Client: One lysine stands out in this target site: the only basic side chain in a patch made mostly of methionines, prolines and aromatics, with a few glutamates. The target is a bacterial ABM domain-containing protein, and the binder is a nanobody.
Target sequence: MNMTTLLYAEIRLKADMKDEFLDLVNSPEGFPITKSKPGFISAETAISTDESGQNTFHLWEKWEKMEDFENYMQDPNRNPECEFMQKWGSTMDGPPKMIFPELLDL
Starting nanobody: QVQLQESGGGLVQAGGSLRLSCAASGNVLAVNVRGWYRQAPGKERELVASINSAGSTNYADSVKGRFTISRDNAKNTVYLQMNSLKPEDTAVYYCAAGFDLYGGDGFKDEDNYPYWGQGTQVTVSS

Folding the sequences together gives this model.
Amino acid sequence: MNMTTLLYAEIRLKADMKDEFLDLVNSPEGFPITKSKPGFISAETAISTDESGQNTFHLWEKWEKMEDFENYMQDPNRNPECEFMQKWGSTMDGPPKMIFPELLDL
Amino acid sequence: QVQLQESGGGLVQAGGSLRLSCAASGNVLAVNVRGWYRQAPGKERELVASINSAGSTNYADSVKGRFTISRDNAKNTVYLQMNSLKPEDTAVYYCAAGFDLYGGDGFKDEDNYPYWGQGTQVTVSS
Repeated sequence: MNMTTLLYAEIRLKADMKDEFLDLVNSPEGFPITKSKPGFISAETAISTDESGQNTFHLWEKWEKMEDFENYMQDPNRNPECEFMQKWGSTMDGPPKMIFPELLDL
Repeated sequence: QVQLQESGGGLVQAGGSLRLSCAASGNVLAVNVRGWYRQAPGKERELVASINSAGSTNYADSVKGRFTISRDNAKNTVYLQMNSLKPEDTAVYYCAAGFDLYGGDGFKDEDNYPYWGQGTQVTVSS
């Protein structure tokens, strides 16, 4: 239970919403909150674009343990009903993929 | 951590009803989507029903109109009411819990659920 937790998230973006999505990620309610939480280790982010021009945001996060991620998810700014999450969700083309792969030591 | 425990499985005649329960304990406020999956012998595990914190539900086509997912937040428990059971519903039923930041169509991919119960057997005889 005390193993480093790896999160992968994949978020398809609505047409022409890449800049607004990223502005929200960089806003005080976005990634700065995530980085401030106890147990946050690191994140890698990327954008890919498919042949239709659709952008997808990719995120890998590491947390010291799953309980730290769980505590982060209880932040009021991560409530699905809050203003930030509604704005941020309005930039997405459907629900994110959000999985916790096993971290390998290769 | 979140722990999940299913109950209510058993043997029932075709056309009958069962109600499954899934009690959650531990860091229960961290999760905002709950689901039921099932796995029949020789088949892949499949989503049966899900419910998010706003009460929005999603159902597999094969169970629509017969199964109902609901939750009791005071008891941290979700239920699956299964009516008009068919032999094809025979499976191990698992409850799952996870994170839904978007709302709407719940999670269909079982990888999106980090927490799982041990399963409860439902057997529908003809």
How does the nanobody meet that lysine?

Consultant: The lysine is the target's Lys97, and the binder's third loop, CDR3, lies over it. Binder Asp111 and Asn112 sit beside it, touching target Ile99 and the backbone of target Met98. Binder Phe99, Leu101 and Tyr102 cover the greasy ground, while Asn27 in CDR1 hydrogen-bonds to target Glu70, Asn71 and Gln74. Numbers simply count along each chain, not by an antibody scheme. Every structure here is a computed model, and every verdict on binding is inferred from such models, not measured.

Client: Take the first mutant, with two CDR3 swaps: phenylalanine 107 to tyrosine and asparagine 112 to glutamine. Would they disrupt binding to the target?

Consultant: No, the prediction is that they enhance it, so both join the parent sequence. Asn112 hydrogen-bonds to the backbone of target Met98; Gln112 lies against target Lys97 instead, perhaps because it is longer. Phe107 only grazes target Pro96, and Tyr107 has no steady contact. Binder Leu101 also gains target Pro96. The swaps come together, so neither earns the credit alone.

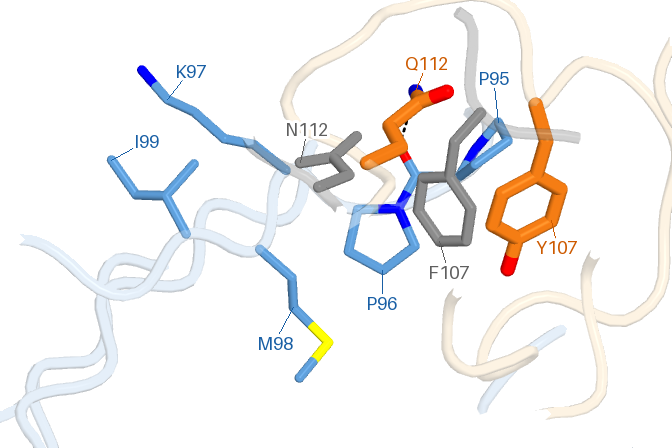
Asparagine 112 to glutamine and phenylalanine 107 to tyrosine, old side chains gray and new ones orange, near target Pro95, Pro96, Lys97, Met98 and Ile99 in blue. Throughout, dashed lines are the polar contacts of just the one model drawn; the text goes by what most predictions agree on, which may be fewer bonds.

Client: Next, alanine 30 to lysine in CDR1 with glycine 106 to arginine in CDR3. Relative to the parent sequence, is this mutant a tighter or a looser binder?

Consultant: Much looser, by prediction, and the parent sequence stays. Ala30 rests on target Glu70; Lys30 turns to target Met73 and Pro80. Arg106 gains a hydrogen bond to the backbone of target Pro95, but sits near target Arg12, where like charges may repel. The binder shifts, and Asn27 loses its hydrogen bond to target Glu70.

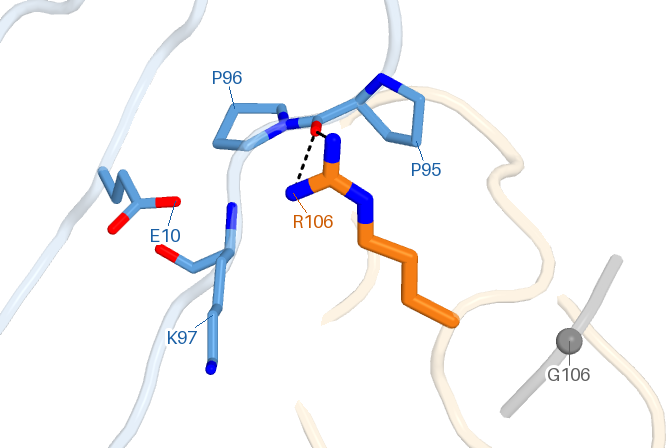
Glycine 106 to arginine, with the old binder laid onto the new pose, near target Glu10, Pro95, Pro96 and Lys97.

Client: Is it true that aspartate 111 to glutamine plus glutamine 112 to leucine, side by side in CDR3, would leave binding unaffected?

Consultant: No, predicted binding drops sharply, and neither swap is kept. Asp111 forms a salt bridge with target Lys97 and packs against target Ile99; Gln111 only brushes them and target Met98. Leu112 still covers Lys97. Losing the negative charge opposite the lysine is a likely cause, though the pair doesn't isolate it.

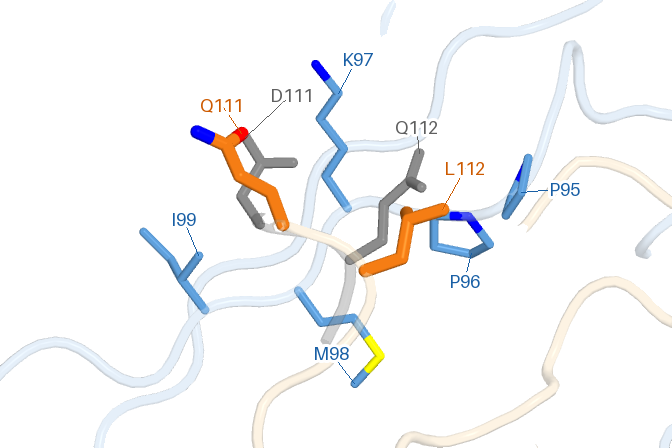
Glutamine 112 to leucine and aspartate 111 to glutamine, near target Pro95, Pro96, Lys97, Met98 and Ile99.

Client: Would aspartate 100 to valine and leucine 101 to phenylalanine, also in CDR3, leave the mutant binding any differently from the parent sequence?

Consultant: Yes, far more weakly in the predictions, so the parent sequence is unchanged. Leu101 nestles among target Met73, Met85, Pro96 and Met98; Phe101 keeps only Met85 and Pro96, perhaps because the ring is too bulky. Residue 100 grazes target Pro80 either way. A new hydrogen bond from the backbone of binder Gln1 to target Glu70 doesn't make up for it.

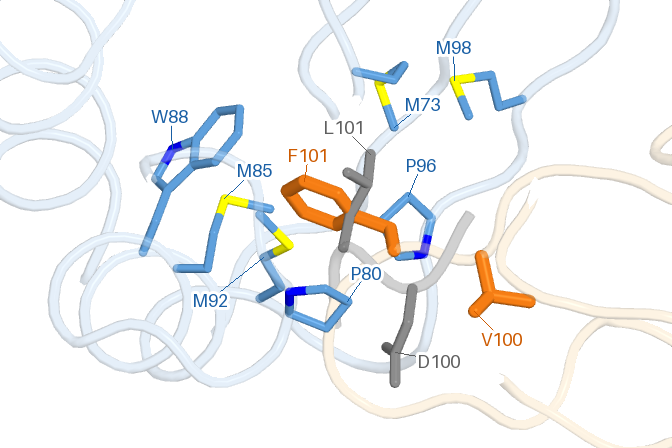
Leucine 101 to phenylalanine and aspartate 100 to valine, near target Met73, Pro80, Met85, Trp88, Met92, Pro96 and Met98.

Client: Does the mutant with aspartate 100 to methionine and tyrosine 107 to tryptophan hold on to the target more tightly?

Consultant: Seemingly not; its predicted grip loosens greatly, and both swaps are dropped. Asp100 merely grazes target Pro80, and Tyr107 touches nothing steadily, so there is little contact to lose. The model can't place this mutant reliably, and the contacts don't explain why.

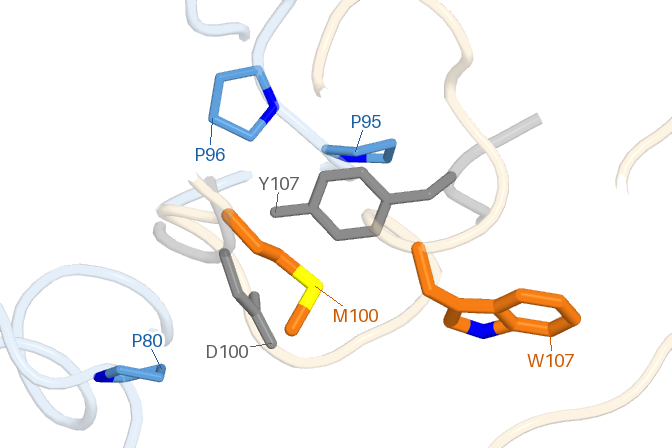
Aspartate 100 to methionine and tyrosine 107 to tryptophan, near target Pro80, Pro95 and Pro96.

Client: Now a single swap in CDR3, phenylalanine 99 to asparagine. Would it disrupt binding?

Consultant: Yes, severely, according to the predictions, and Phe99 stays. Its ring packs among target Phe69, Met73, Met98 and Phe100. With Asn99 the model offers no dependable placement. A small polar side chain probably suits such a greasy pocket badly.

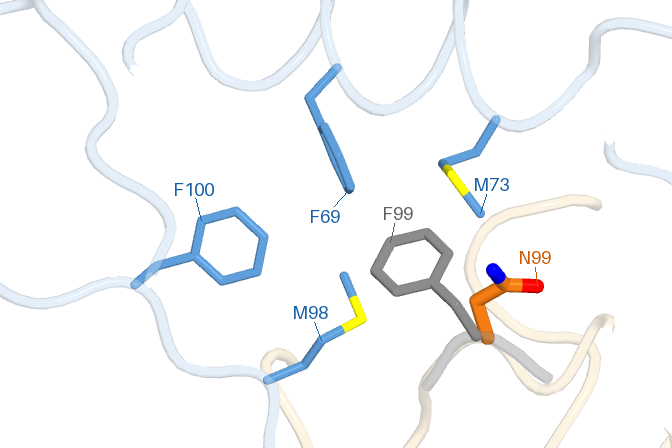
Phenylalanine 99 to asparagine, with the mutant laid onto the parent pose, near target Phe69, Met73, Met98 and Phe100.

Client: Leucine 101 to isoleucine, alone: tighter or looser than the parent sequence?

Consultant: Tighter, by prediction, so Ile101 enters the parent sequence. It keeps Leu101's contacts with target Met73, Met85, Pro96 and Met98 and adds target Trp88. The two side chains are equally large and greasy, so the different branching may simply fit better.

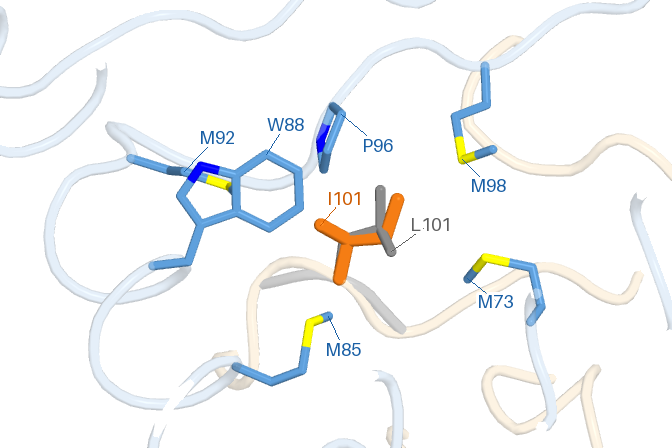
Leucine 101 to isoleucine, near target Met73, Met85, Trp88, Met92, Pro96 and Met98.

Client: Is it true that asparagine 32 to lysine, in CDR1, would leave binding unaffected?

Consultant: No, a large drop is predicted, and Asn32 remains. Asn32 only brushes target Pro80, and Lys32 has no steady contact. The damage shows elsewhere: the binder shifts, Asn27 loses its packing on target Glu70 and its hydrogen bond to target Gln74, and Tyr102 leaves target Gly94. The longer, charged side chain may be what forces the shift.

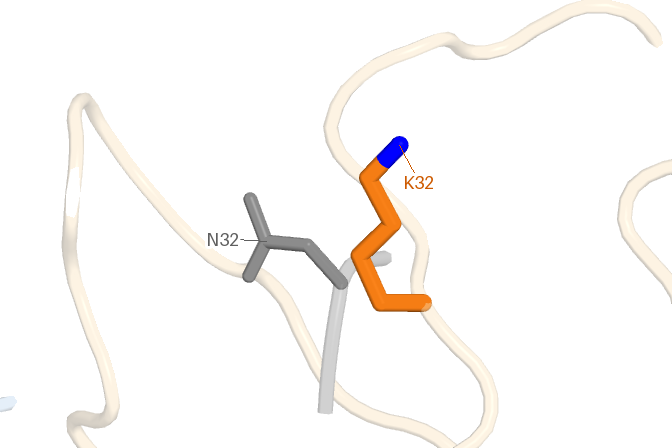
Asparagine 32 to lysine, with the old binder laid onto the new pose and no target residue close enough to draw.

Client: Would leucine 29 to lysine in CDR1 and alanine 54 to arginine in CDR2 leave the mutant binding any differently?

Consultant: No, essentially no differently in the predictions, and the parent sequence stands. Lys29 lies on target Gln74 just as Leu29 does; a long chain of either kind seems to serve. Ala54 touches nothing steadily, and Arg54 only grazes target Pro80 and Gln86.

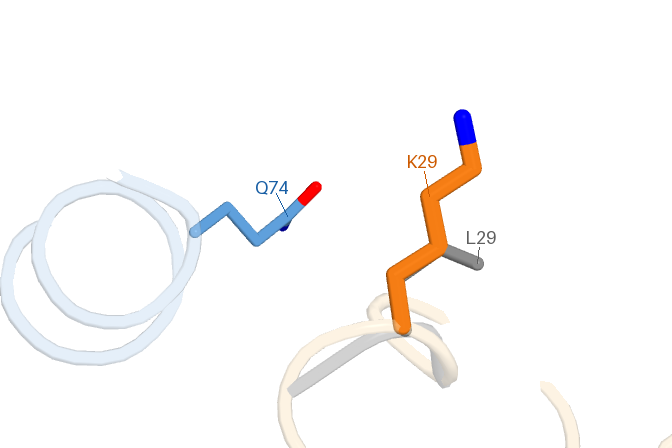
Leucine 29 to lysine, near target Gln74.

Client: Does tyrosine 115 to tryptophan, late in CDR3, make the mutant hold on more tightly?

Consultant: Seemingly not; its predicted grip loosens plainly, so Tyr115 stays. Tyr115 packs on target Met66 and hydrogen-bonds to target Glu70. Trp115 gives up both and leans on target Phe100, while binder Pro114 gains target Met98. The lost hydrogen bond probably matters.

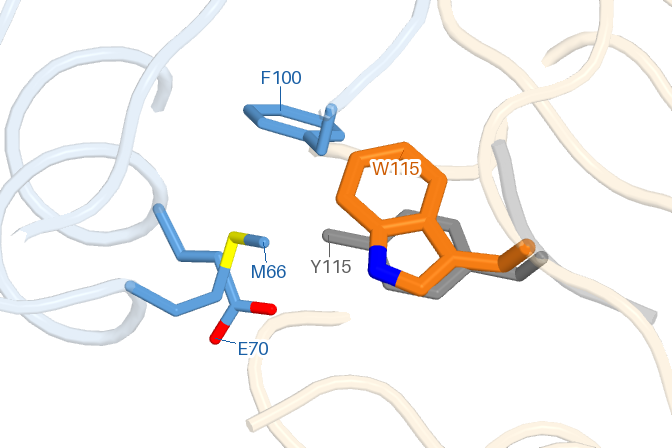
Tyrosine 115 to tryptophan, near target Met66, Glu70 and Phe100.

Client: Would phenylalanine 99 to tyrosine disrupt binding?

Consultant: Yes, badly, the predictions say, and the parent sequence keeps Phe99. Yet Tyr99 packs on the same target residues, Phe69, Met73 and Met98, so the contact pattern shows no reason. The added hydroxyl may be unwelcome among greasy neighbors.

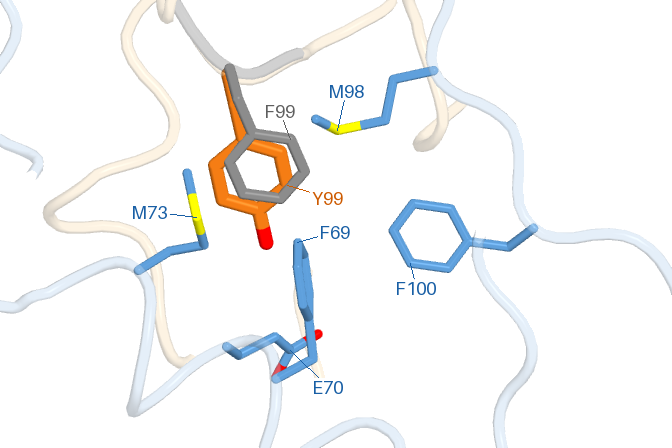
Phenylalanine 99 to tyrosine, near target Phe69, Glu70, Met73, Met98 and Phe100.

Client: In CDR1, asparagine 27 to aspartate with leucine 29 to phenylalanine: tighter or looser?

Consultant: Neither; predicted affinity matches the parent sequence, which is kept. That is surprising. Asn27 packs on target Glu70 and hydrogen-bonds to target Asn71 and Gln74, whereas Asp27 sits near the like charges of target Glu67 and Glu70. Phe29 only grazes Gln74. Binder Ala30 gains target Met73, but the contacts don't settle why nothing is lost.

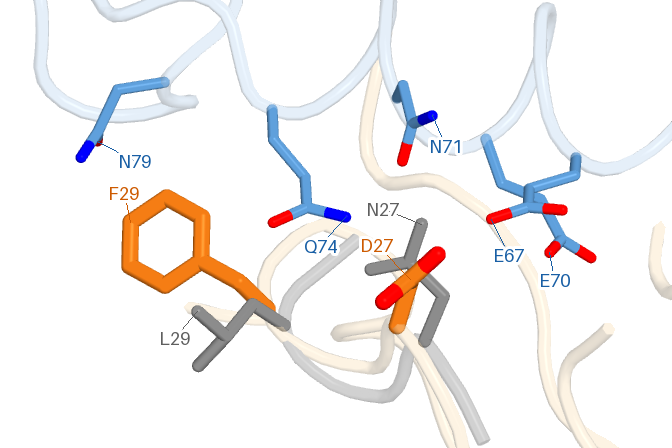
Asparagine 27 to aspartate and leucine 29 to phenylalanine, near target Glu67, Glu70, Asn71, Gln74 and Asn79.

Client: Is it true that tyrosine 102 to histidine plus aspartate 111 to glycine, both in CDR3, would leave binding unaffected?

Consultant: No, predicted binding falls steeply, and both swaps are rejected. Tyr102 covers target Met92, Gly94 and Pro95; His102 keeps only Met92. Gly111 has no side chain to replace Asp111's salt bridge with target Lys97, and the backbone hydrogen bond to target Met98 goes too. Either loss could contribute.

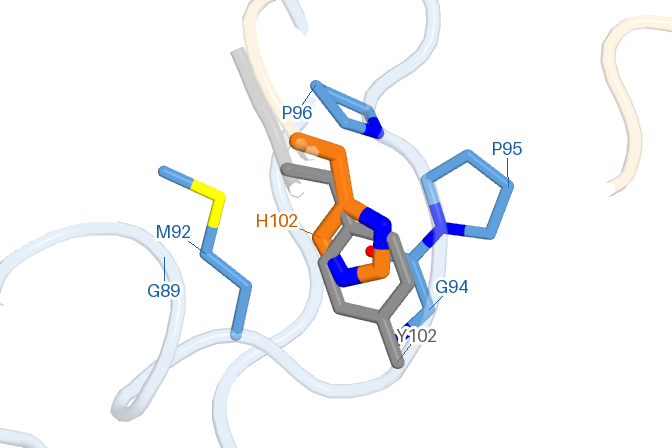
Tyrosine 102 to histidine, near target Gly89, Met92, Gly94, Pro95 and Pro96.

Client: Would aspartate 105 to asparagine, in CDR3, leave the mutant binding any differently?

Consultant: No, essentially no differently by prediction, and Asp105 stays. It only brushes target Pro95, and Asn105 has no steady contact, so the charge seems to matter little here.

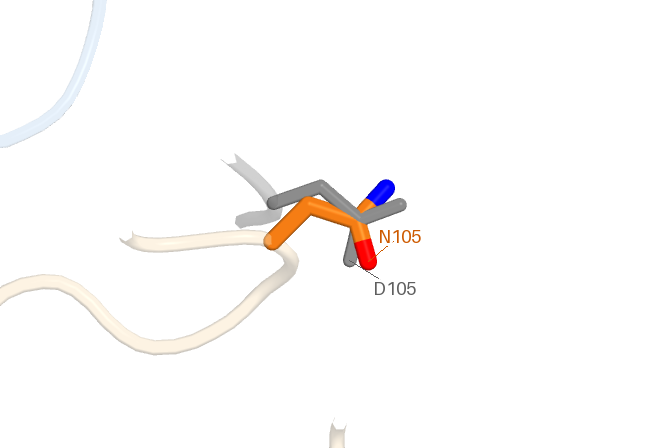
Aspartate 105 to asparagine, with no target residue close enough to draw.

Client: Does the mutant with leucine 29 to lysine and aspartate 105 to proline hold on more tightly?

Consultant: Seemingly yes, by a plain margin in the predictions, and both swaps join the parent sequence. The contacts don't explain it: Lys29 still lies on target Gln74, Pro105 touches nothing steadily, and the backbone of binder Val2 loses a hydrogen bond to target Glu70. Proline may help by stiffening the loop, but the pair leaves that open.

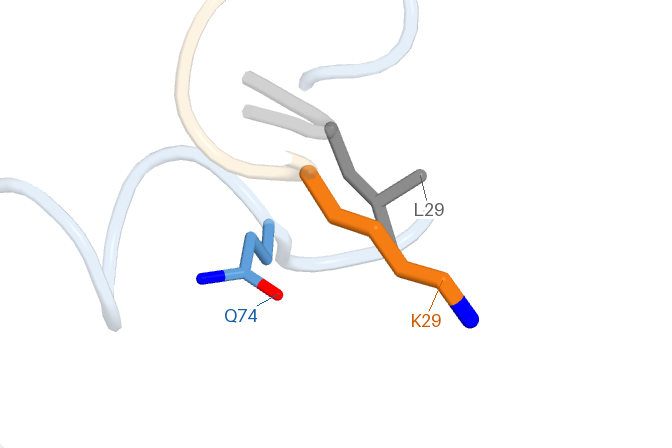
Leucine 29 to lysine, near target Gln74.

Client: Would isoleucine 101 to lysine and proline 114 to leucine, both in CDR3, disrupt binding?

Consultant: Yes, drastically, on the predictions, and the parent sequence holds. Ile101 packs among target Met73, Met85, Pro96 and Met98, and Pro114 on target Met66 and Phe100. The mutant has no reliable modelled placement. A charge in Ile101's greasy spot is a likely problem, though Leu114 can't be cleared.

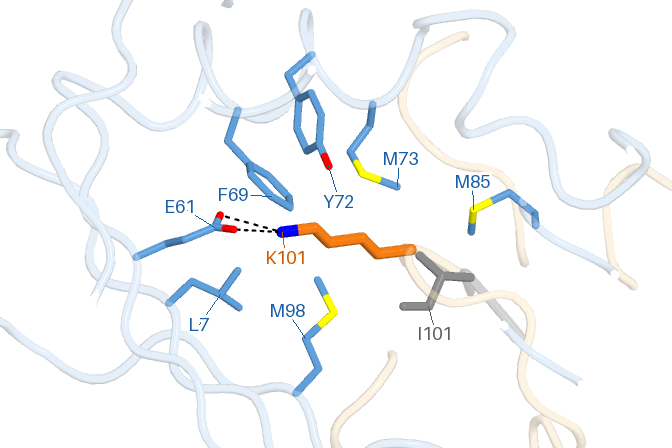
Isoleucine 101 to lysine, near target Leu7, Glu61, Phe69, Tyr72, Met73, Met85 and Met98.

Client: Isoleucine 101 to leucine with tyrosine 102 to tryptophan: tighter or looser than the parent sequence?

Consultant: Much looser, by prediction, so neither is adopted. Leu101 keeps target Pro96 and Met98 but loses Met73 and Met85. Trp102 keeps target Gly94, Pro95 and Pro96 but loses Met92, and Tyr115 no longer packs on target Glu70. New contacts from binder Phe99, Asp100 and Gln112 don't compensate. Tryptophan's bulk may be part of the trouble.

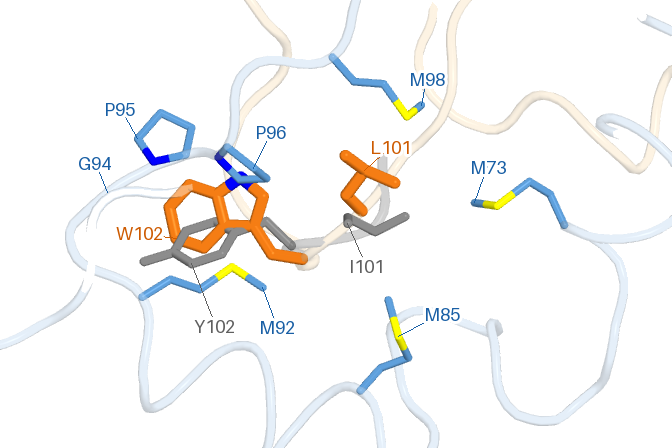
Isoleucine 101 to leucine and tyrosine 102 to tryptophan, near target Met73, Met85, Met92, Gly94, Pro95, Pro96 and Met98.

Client: Is it true that lysine 29 to valine in CDR1 and aspartate 111 to tyrosine in CDR3 would leave binding unaffected?

Consultant: No, a large drop is predicted, and the parent sequence is unchanged. Lys29 lies on target Gln74, which the shorter Val29 doesn't steadily reach. Asp111 here only grazes target Lys97 and Ile99, and Tyr111 has no steady contact. Ala30, Gln112 and Tyr115 also lose packing on target Gln74, Lys97 and Glu70 respectively.

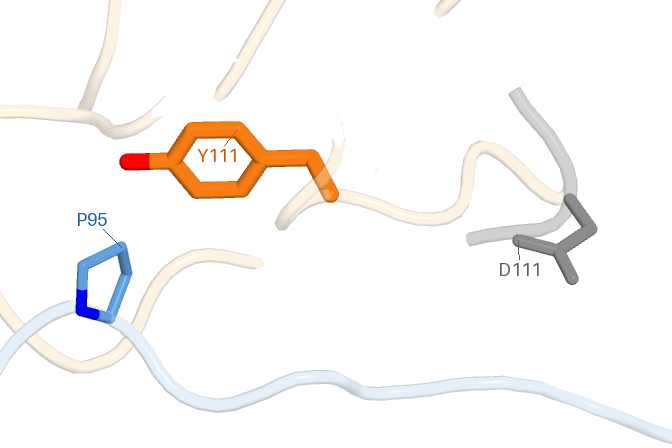
Aspartate 111 to tyrosine, with the old binder laid onto the new pose, near target Pro95.

Client: Which sequence is best overall?

Consultant: The parent sequence as it now stands, with Lys29, Ile101, Pro105, Tyr107 and Gln112. It is predicted to bind far better than the starting nanobody.
Final nanobody: QVQLQESGGGLVQAGGSLRLSCAASGNVKAVNVRGWYRQAPGKERELVASINSAGSTNYADSVKGRFTISRDNAKNTVYLQMNSLKPEDTAVYYCAAGFDIYGGPGYKDEDQYPYWGQGTQVTVSS

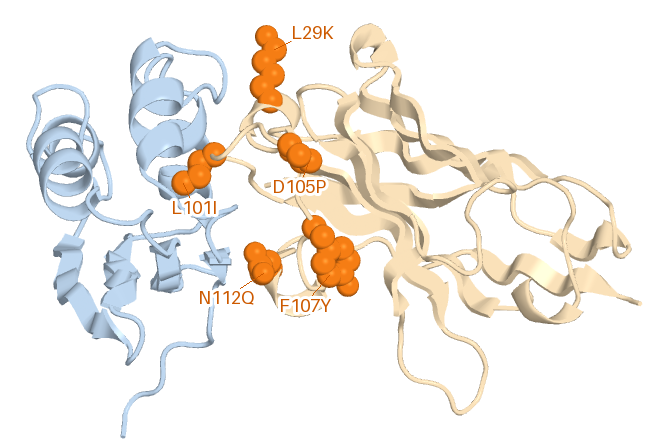
The whole final complex, target pale blue and binder pale orange, with the side chains that differ from the start as orange spheres.

Client: So what does this target want from a binder?

Consultant: Above all, the predictions favor a greasy CDR3 core. Position 99 wants phenylalanine: asparagine and tyrosine each fail alone. Position 101 wants a compact aliphatic side chain, isoleucine over leucine; phenylalanine and lysine appear only in losing pairs. Tyrosine suits 115, where it reaches target Glu70, and probably 102, though histidine and tryptophan there are tested only alongside other swaps.

Beside target Lys97, the predictions favor keeping aspartate at 111, since glutamine, glycine and tyrosine all sit in losing pairs, with glutamine next to it at 112. In CDR1, Asn27 makes useful hydrogen bonds but seems replaceable, and 29 accepts leucine, lysine or phenylalanine. What to avoid is lysine at 32 and, more tentatively, lysine at 30 or arginine at 106 near target Arg12. Proline at 105 comes with a gain whose source remains unclear.